# Fitting a minibinder to a basic surface on a bacterial toxin

A surface rich in arginine and lysine poses a chemical problem: its charges invite salt bridges, but water already solvates them well, so a binder must repay the cost of every polar group it buries. This site, on a polymorphic toxin type 35 domain-containing protein from Corynebacterium macginleyi, mixed such charges with amides and aromatic rings across helices, strands and loops.

Target sequence: MCPLSGGRALLARIGLRAAVNQFGKAQVKKAAKSYLLRQNANKWGHIMAPKHCWSKVGAKSKEQIADLLGRAMAEGHHSDHGSQARKAEWSYQGRTITATYNKNGGQISDGWVNKIGGKC

Starting binder, 74 residues: SSSDEGTSPEELDEYIRAENEEVKAYLEEYKASGIDTPEEIEALIEELERRGASQNVLDNAEDLLLKKEAEQQS

The predicted pose of the binder on its target:
């Protein structure tokens, strides 16, 4: 197997619930985190936008945010989020962390922490 | 959950469509380039990474690399 292919693909193409059952939550979390840490400035600009409230769960760095989004993918409740995306919602420190991902491959597209009363 | 948070489904749909169009543009560029050997595709992957290409593009290029490596070994 080519070493360049390891860990870069998200397992969502076979269904994230099935992937968790087959490969385990730790593997889904690791794959999601690895994918995110390889992303470009454009995607991280979306994820780290001030309106996404990461400071409210103590997350400041790409590493910390990628870890939380990976956990949301592995542990969260998955549902549709528009025509092109799905989302995973996961409770953490009194907030809901949302990861969104492409329906066609499971690549994480964005993520945020919920607002309370319209504010972070 | 709170109202008025995160990225709307409409914004995200547009963003994902743009990523999908990026993959299409990369495929057209690749087809026009004459790039064919594993070594050339490795260089393409490095350039795509420097350019900030999406993971969708990088995944496609790495799958192509695996295919060409397999052809070279046969």
């Amino acid at each position: 197997m080519c070493p360049l292919s390891g860990g870069r693909a998200l397992l969502a193409r076979i269904g994230l619930r099935a992937a968790v059952n087959q490969f385990g939550k730790a593997q889904v979390k690791k794959a999601a985190k690895s994918y995110l840490l390889r992303q470009n400035a454009n995607k991280w600009g979306h994820i780290m936008a001030p309106k996404h409230c990461w400071s409210k769960v103590g997350a400041k760095s790409k590493e910390q945010i990628a870890d939380l989004l990976g956990r949301a993918m592995a542990e969260g409740h998955h549902s549709d989020h528009g025509s092109q995306a799905r989302k995973a919602e996961w409770s953490y420190q009194g907030r809901t962390i949302t990861a969104t991902y492409n329906k066609n491959g499971g690549q994480i597209s964005d993520g945020w922490v919920n607002k309370i009363g319209g504010k972070c | 959950s709170s109202s008025d948070e995160g990225t709307s489904p409409e914004e995200l749909d547009e963003y994902i469509r743009a990523e999908n169009e990026e993959v299409k543009a990369y495929l057209e560029e690749y087809k026009a380039s004459g790039i064919d050997t594993p070594e050339e595709i490795e260089a393409l992957i490095e350039e795509l990474e420097r350019r900030g290409a999406s993971q969708n593009v990088l995944d496609n290029a790495e799958d192509l690399l695996l295919k060409k490596e397999a052809e070279q070994q046969s």

Nothing was tested at the bench, and all structures and binding outcomes here are model predictions. The binder began as an N-terminal loop followed by three helices. Each design edited the running best and was compared with it. Residues belong to the binder unless marked as the target's.

## Design 1

The edits were R17->L/E49->W/E62->Y. R17 (helix 1) had grazed target S83 and Q84, E49 (helix 2) had no steady partner, and E62 (helix 3) formed a salt bridge with target R8.

The modelled interaction got much stronger, making this the running best. In a shifted pose, L17 packed against target Q84, W49 lay against target Y35 and Q107 and hydrogen-bonded to the target G105 backbone, and Y62 brushed target R13. Burying the ring plausibly helped, though no edit was isolated.

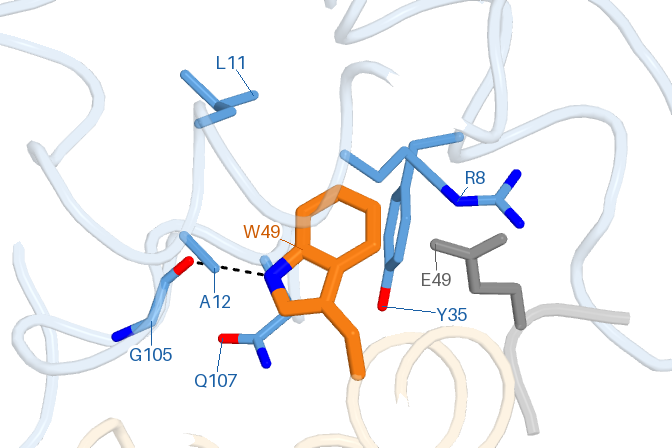
E49->W near target A12, Y35, G105 and Q107, with the old side chain gray, the new one orange and target residues blue. Throughout, dashed lines are the polar contacts of just the one model drawn; the text counts only contacts that most of the models share.

## Design 2

In S2->A/G6->L/E19->D, loop residue S2 had been free, the G6 backbone hydrogen-bonded to target K51, and E19 (helix 1) skimmed target K43 and N102.

The edits were predicted to destabilize the complex severely. No reliable pose emerged, so the cause remained unclear.

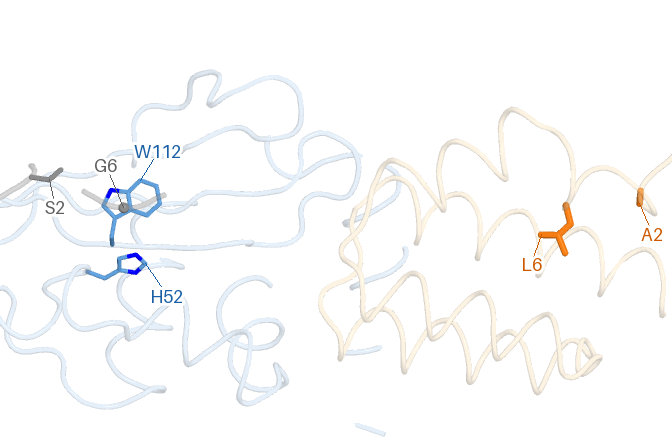
G6->L and S2->A, overlaid on the earlier pose, with target H52 and W112.

## Design 3

E46->H/G52->S changed a helix 2 glutamate paired with target R38 and a loop glycine that lightly touched target N102 and Q107.

Predicted binding became far weaker, and the binder could not be placed confidently. Losing the salt bridge or crowding the loop might explain it.

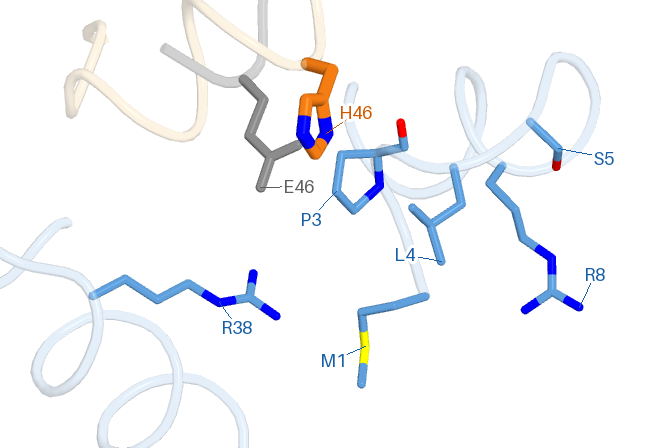
E46->H near target L4, R8 and R38.

## Design 4

W49->F/L66->K altered the ring lying against target Y35 and Q107, along with a helix 3 leucine outside the interface.

The pair was predicted to be advantageous and was carried forward. F49 gave up the hydrogen bond to target G105 but added packing on target R8 and A12, while K66 found no partner. The smaller, wholly nonpolar ring probably fitted better.

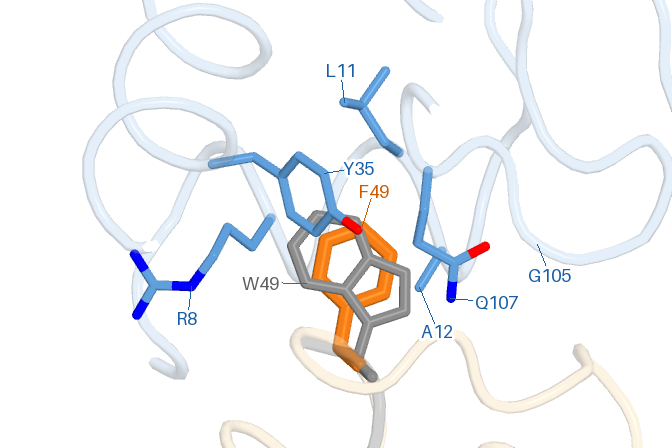
W49->F among target R8, A12, Y35 and Q107.

## Design 5

Next came G6->P/N60->E. G6 had bonded through its backbone to target K51, and N60 (helix 3) had no lasting contact.

The modelled interaction got weaker. P6 packed on target K51, H52 and W112, and E60 stayed free. Elsewhere, D4 lost its hydrogen bond to target K115 and E19 lost a salt bridge with target K43, which may have outweighed the new packing.

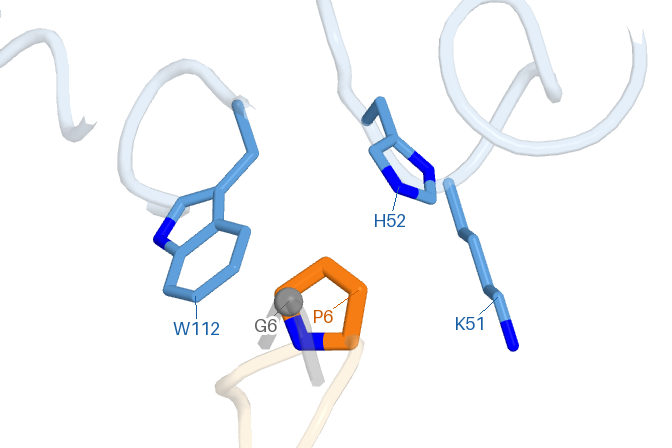
G6->P beside target K51, H52 and W112.

## Design 6

E14->A/V23->A/Q55->A trimmed two noncontacting helix 1 residues and a helix 3 glutamine that touched target A12, R13 and N104.

These edits were predicted to stabilize the complex and entered the running best. A55 kept the backbone hydrogen bond to target N104, and G52 and S54 gained bonds to target N102. A smaller residue at 55 may have let the loop settle, although alanine's preference for helices could also have contributed.

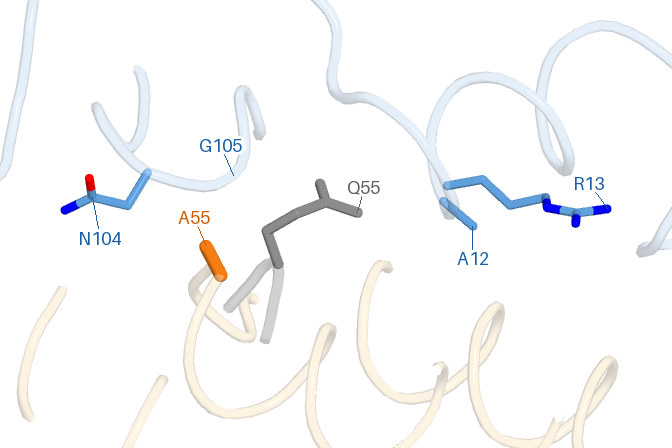
Q55->A near target A12, R13 and N104.

## Design 7

Before L17->Y/F49->Q/G52->H, L17 rested on target Q84, F49 on target A12, Y35 and Q107, and the G52 backbone bonded to target N102.

The set was predicted to be damaging. Y17 lost contact, Q49 kept only hydrogen bonds, and H52 reached target K43, whose salt bridge with E19 disappeared. New polar contacts apparently could not replace the lost packing.

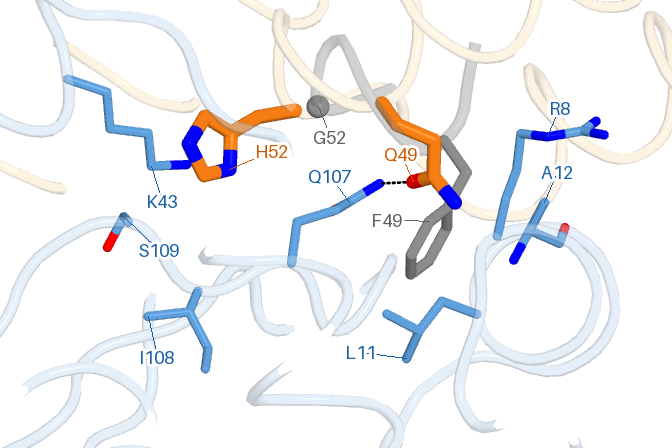
F49->Q and G52->H with target A12, K43, Q107 and S109.

## Design 8

F49->E/A55->Q replaced the ring beside target Y35 and the alanine against target N104, restoring both starting residues.

A weaker interaction was predicted. E49 formed a salt bridge with target R38 and Q55 bonded to target Q107, but the ring's packing and the backbone bonds from G52 and A53 went. An exposed ion pair was probably poor compensation.

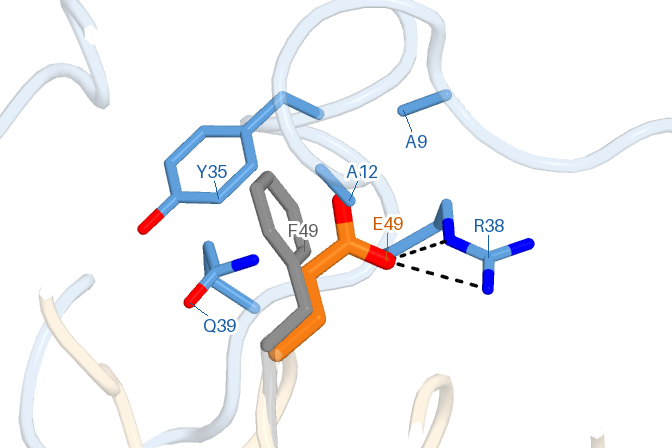
F49->E with target A12, Y35 and R38.

## Design 9

In E5->D/L17->A/F49->E, loop residue E5 had contacted target N114 and K115, L17 had covered target Q84, and F49 had lain against target A12, Y35 and Q107.

The modelled interaction weakened sharply. D5 preserved its contacts, A17 made none, and E49 paired with target R38. Removing two hydrophobic contacts together likely explained the size of the loss.

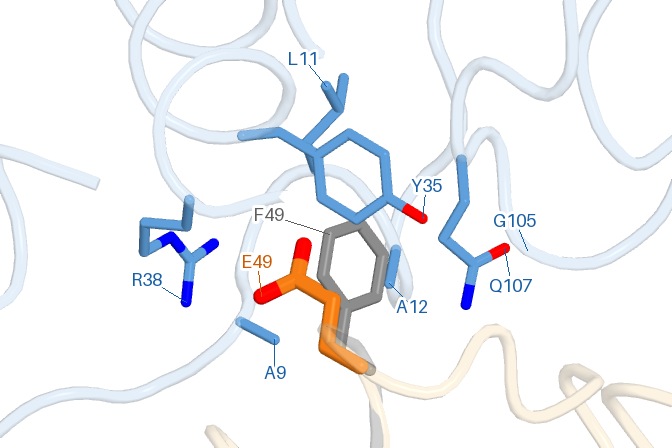
F49->E near target A9, Y35 and R38.

## Design 10

S8->F/L12->Q/E42->A involved a leucine of helix 1 packed on target A85 and T100; S8 and E42 had only grazed target H81 and L4, respectively.

The combination was predicted to destabilize the complex. F8 and A42 contributed little contact, while Q12 hydrogen-bonded to target T100, S109 and D110 but left target A85. Those bonds may not have repaid the cost of taking an amide out of water.

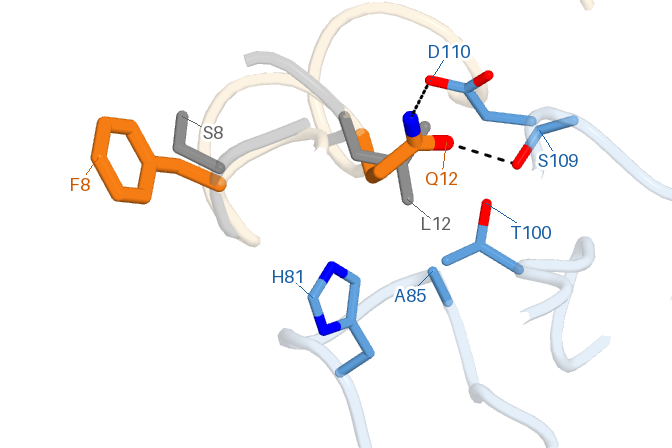
L12->Q and S8->F with target H81, A85, T100 and D110.

## Design 11

E19->Q/F49->E/A55->D changed the partner of target K43, the ring on target Y35 and the alanine bonded to target N104.

Here the modelled interaction got weaker. Q19 lost contact, E49 held only a backbone bond to target Y35, and D55 touched target N104 without the backbone bond. Any of these losses could have mattered.

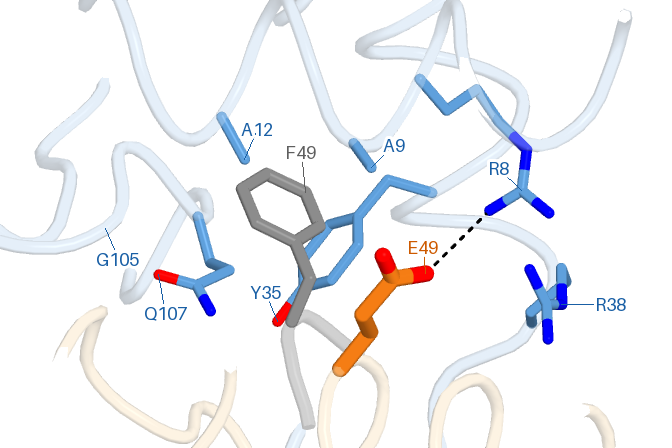
F49->E beside target A12, Y35 and Q107.

## Design 12

With G6->Y/F49->E/Y62->A, the outgoing residues had engaged target K51, the patch around target Y35, and target R13, respectively.

The changes were predicted to be highly damaging, leaving no trustworthy pose. Other E49 variants had still docked, so the edits at 6 or 62 probably added to the harm.

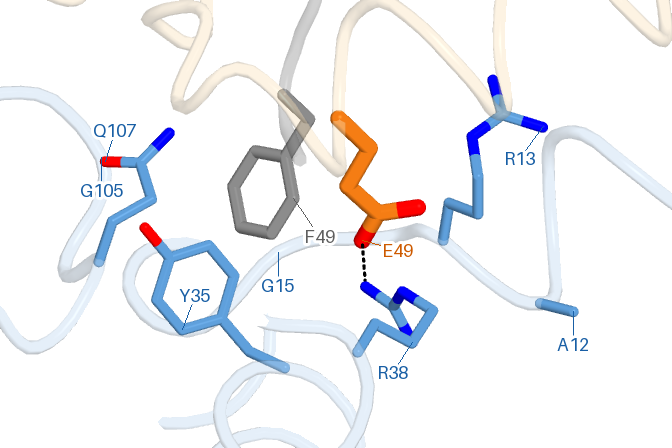
F49->E with target A12, Y35 and R38.

## Design 13

Y15->L/I16->A/F49->R replaced Y15 on target S109, I16 among target Q84, A85, N102 and S109, and F49 against target Y35.

A large destabilization was predicted, with no dependable placement. Stripping packing from two helices while bringing arginine to a basic surface was a plausible cause.

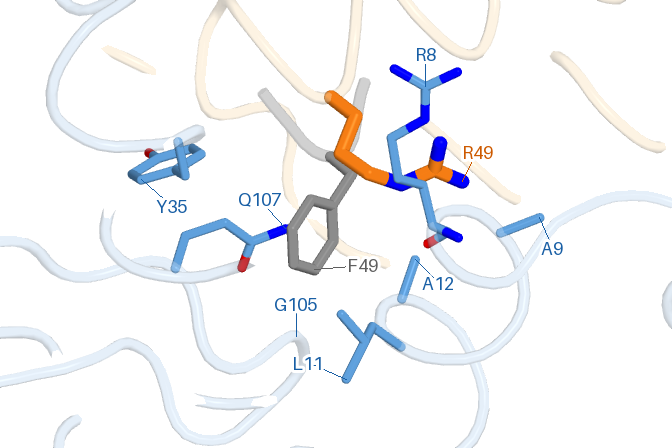
F49->R near target R8, A12 and Y35.

## Design 14

F49->M/G52->R exchanged the ring on target A12, Y35 and Q107 and the glycine bonded to target N102.

The modelled interaction got far weaker. The pose moved, M49 made only glancing contacts, and R52 sat close to target K43. Charge repulsion and the loss of a flat packing surface may both have contributed.

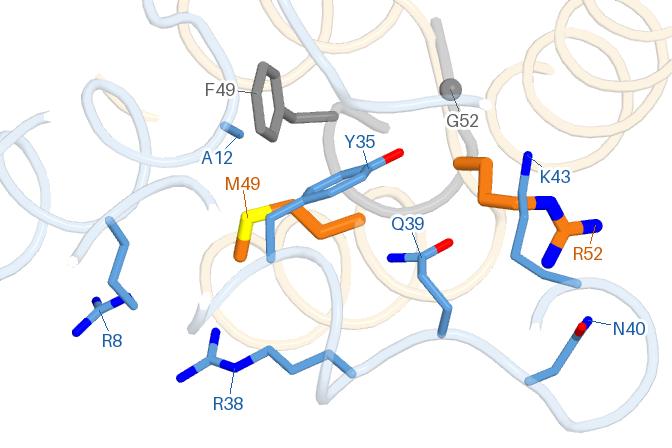
G52->R and F49->M with target A12, Y35, Q39 and K43.

## Design 15

In G6->Q/E42->W, G6 had bonded to target K51 and E42 (helix 2) had skimmed target L4.

This pair was predicted to be damaging. Q6 reached target W112 and V113, but E5 let go of target N114 and K115, and W42 merely brushed target A9. The loop seemed to trade contacts without benefit.

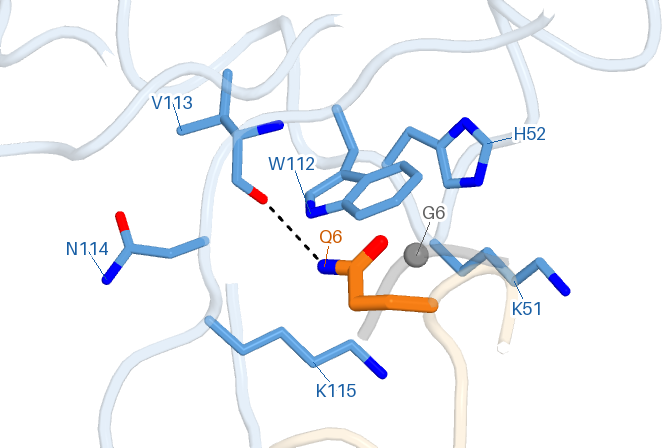
G6->Q near target K51, W112, V113 and K115.

## Design 16

D4->E/I16->L/I45->L made three conservative swaps. D4 had grazed target K115, I16 packed on target Q84, A85, N102 and S109, and I45 (helix 2) had no steady partner.

The complex was predicted to be less stable. E4 gained a backbone bond to target K115 and L45 made faint contacts, but L16 lost target S109 and G6 released target K51. Isoleucine's branching may have suited its niche better.

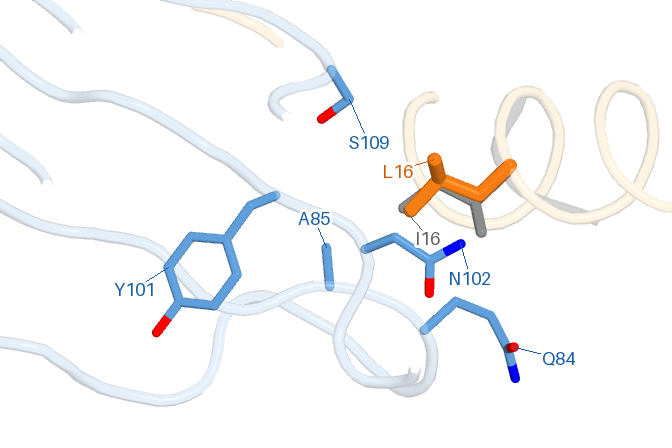
I16->L among target Q84, A85, N102 and S109.

## Design 17

P9->R/Y62->T changed a helix 1 proline resting on target H81 and a tyrosine that packed on and hydrogen-bonded to target R13.

The modelled interaction got stronger, and this became the running best. Both replacements kept the packing, although R9 approached the like charge of target K87. The edited residues' contacts did not explain the gain; it may have come from D4, which now bonded to the backbone of target K115 and G118.

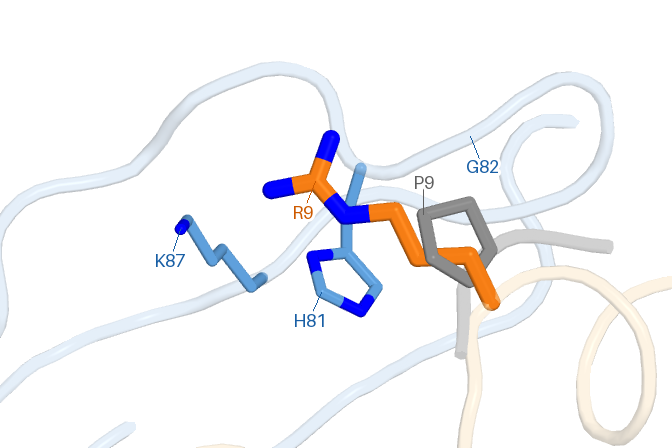
P9->R beside target H81, G82 and K87.

## Design 18

E19->H/R50->M replaced the salt bridge partner of target K43 and a helix 2 arginine that bonded to target Y35, R38 and Q39.

The edits were predicted to destabilize the complex greatly. H19 lost contact, M50 packed on target Y35 and R38 without hydrogen bonds, and D4 lost its hold. Several polar anchors failing together was the likely reason.

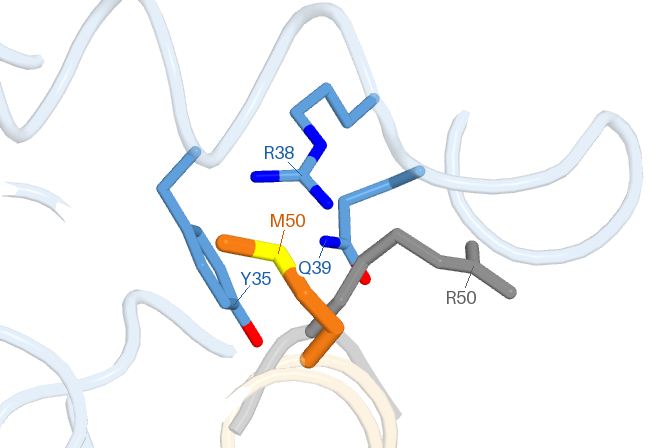
R50->M with target Y35, R38 and Q39.

## Design 19

In G6->P/E28->D, the G6 backbone had bonded to target K51 and H52, while E28 (helix 1) lay outside the interface.

The pair was predicted to be tolerated, with essentially no change, and the running best stood. P6 kept the bond to target K51 and added packing, perhaps offsetting D4's lost hydrogen bonds. The contrast with design 5 suggested that proline's effect depended on the accompanying sequence.

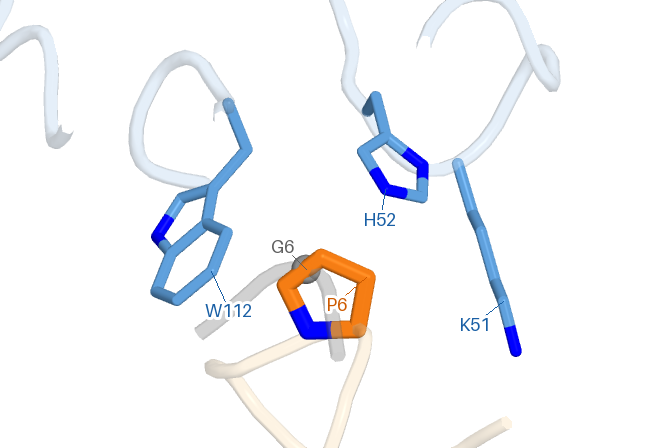
G6->P against target K51, H52 and W112.

## What the predictions favored

Design 17 was best overall, with a confidently modelled interface and a predicted interaction much stronger than at the start. It carried P9->R/E14->A/R17->L/V23->A/E49->F/Q55->A/E62->T/L66->K.

Final sequence: SSSDEGTSREELDAYILAENEEAKAYLEEYKASGIDTPEEIEALIEELFRRGASANVLDNATDLLKKKEAEQQS

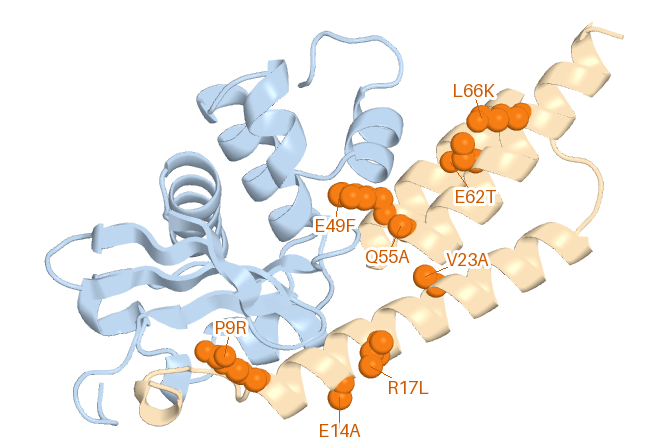
The whole final complex, with the target pale blue, the binder pale orange and side chains changed from the start as orange spheres.

Because edits came in groups, these preferences are inferences. The predictions favored two hydrophobic anchors: an aromatic ring at 49, preferably phenylalanine, against target A12, Y35 and Q107, and aliphatic L12, I16 and L17 over target Q84, A85 and T100.

Around these, they favored glutamate at 19 for target K43, arginine at 50 for the target R38 backbone, and small residues at 52 and 55, glycine and alanine, letting the backbone meet target N102 and N104. D13, bonded to target S83 and Q84, was retained but never varied. Position 6 suited glycine or, in one setting, proline.

The predictions argued against long or bulky side chains at 6, any tested side chain at 52, especially arginine near target K43, and trading the hydrophobic anchors for polar groups, even ones that made new hydrogen bonds or salt bridges.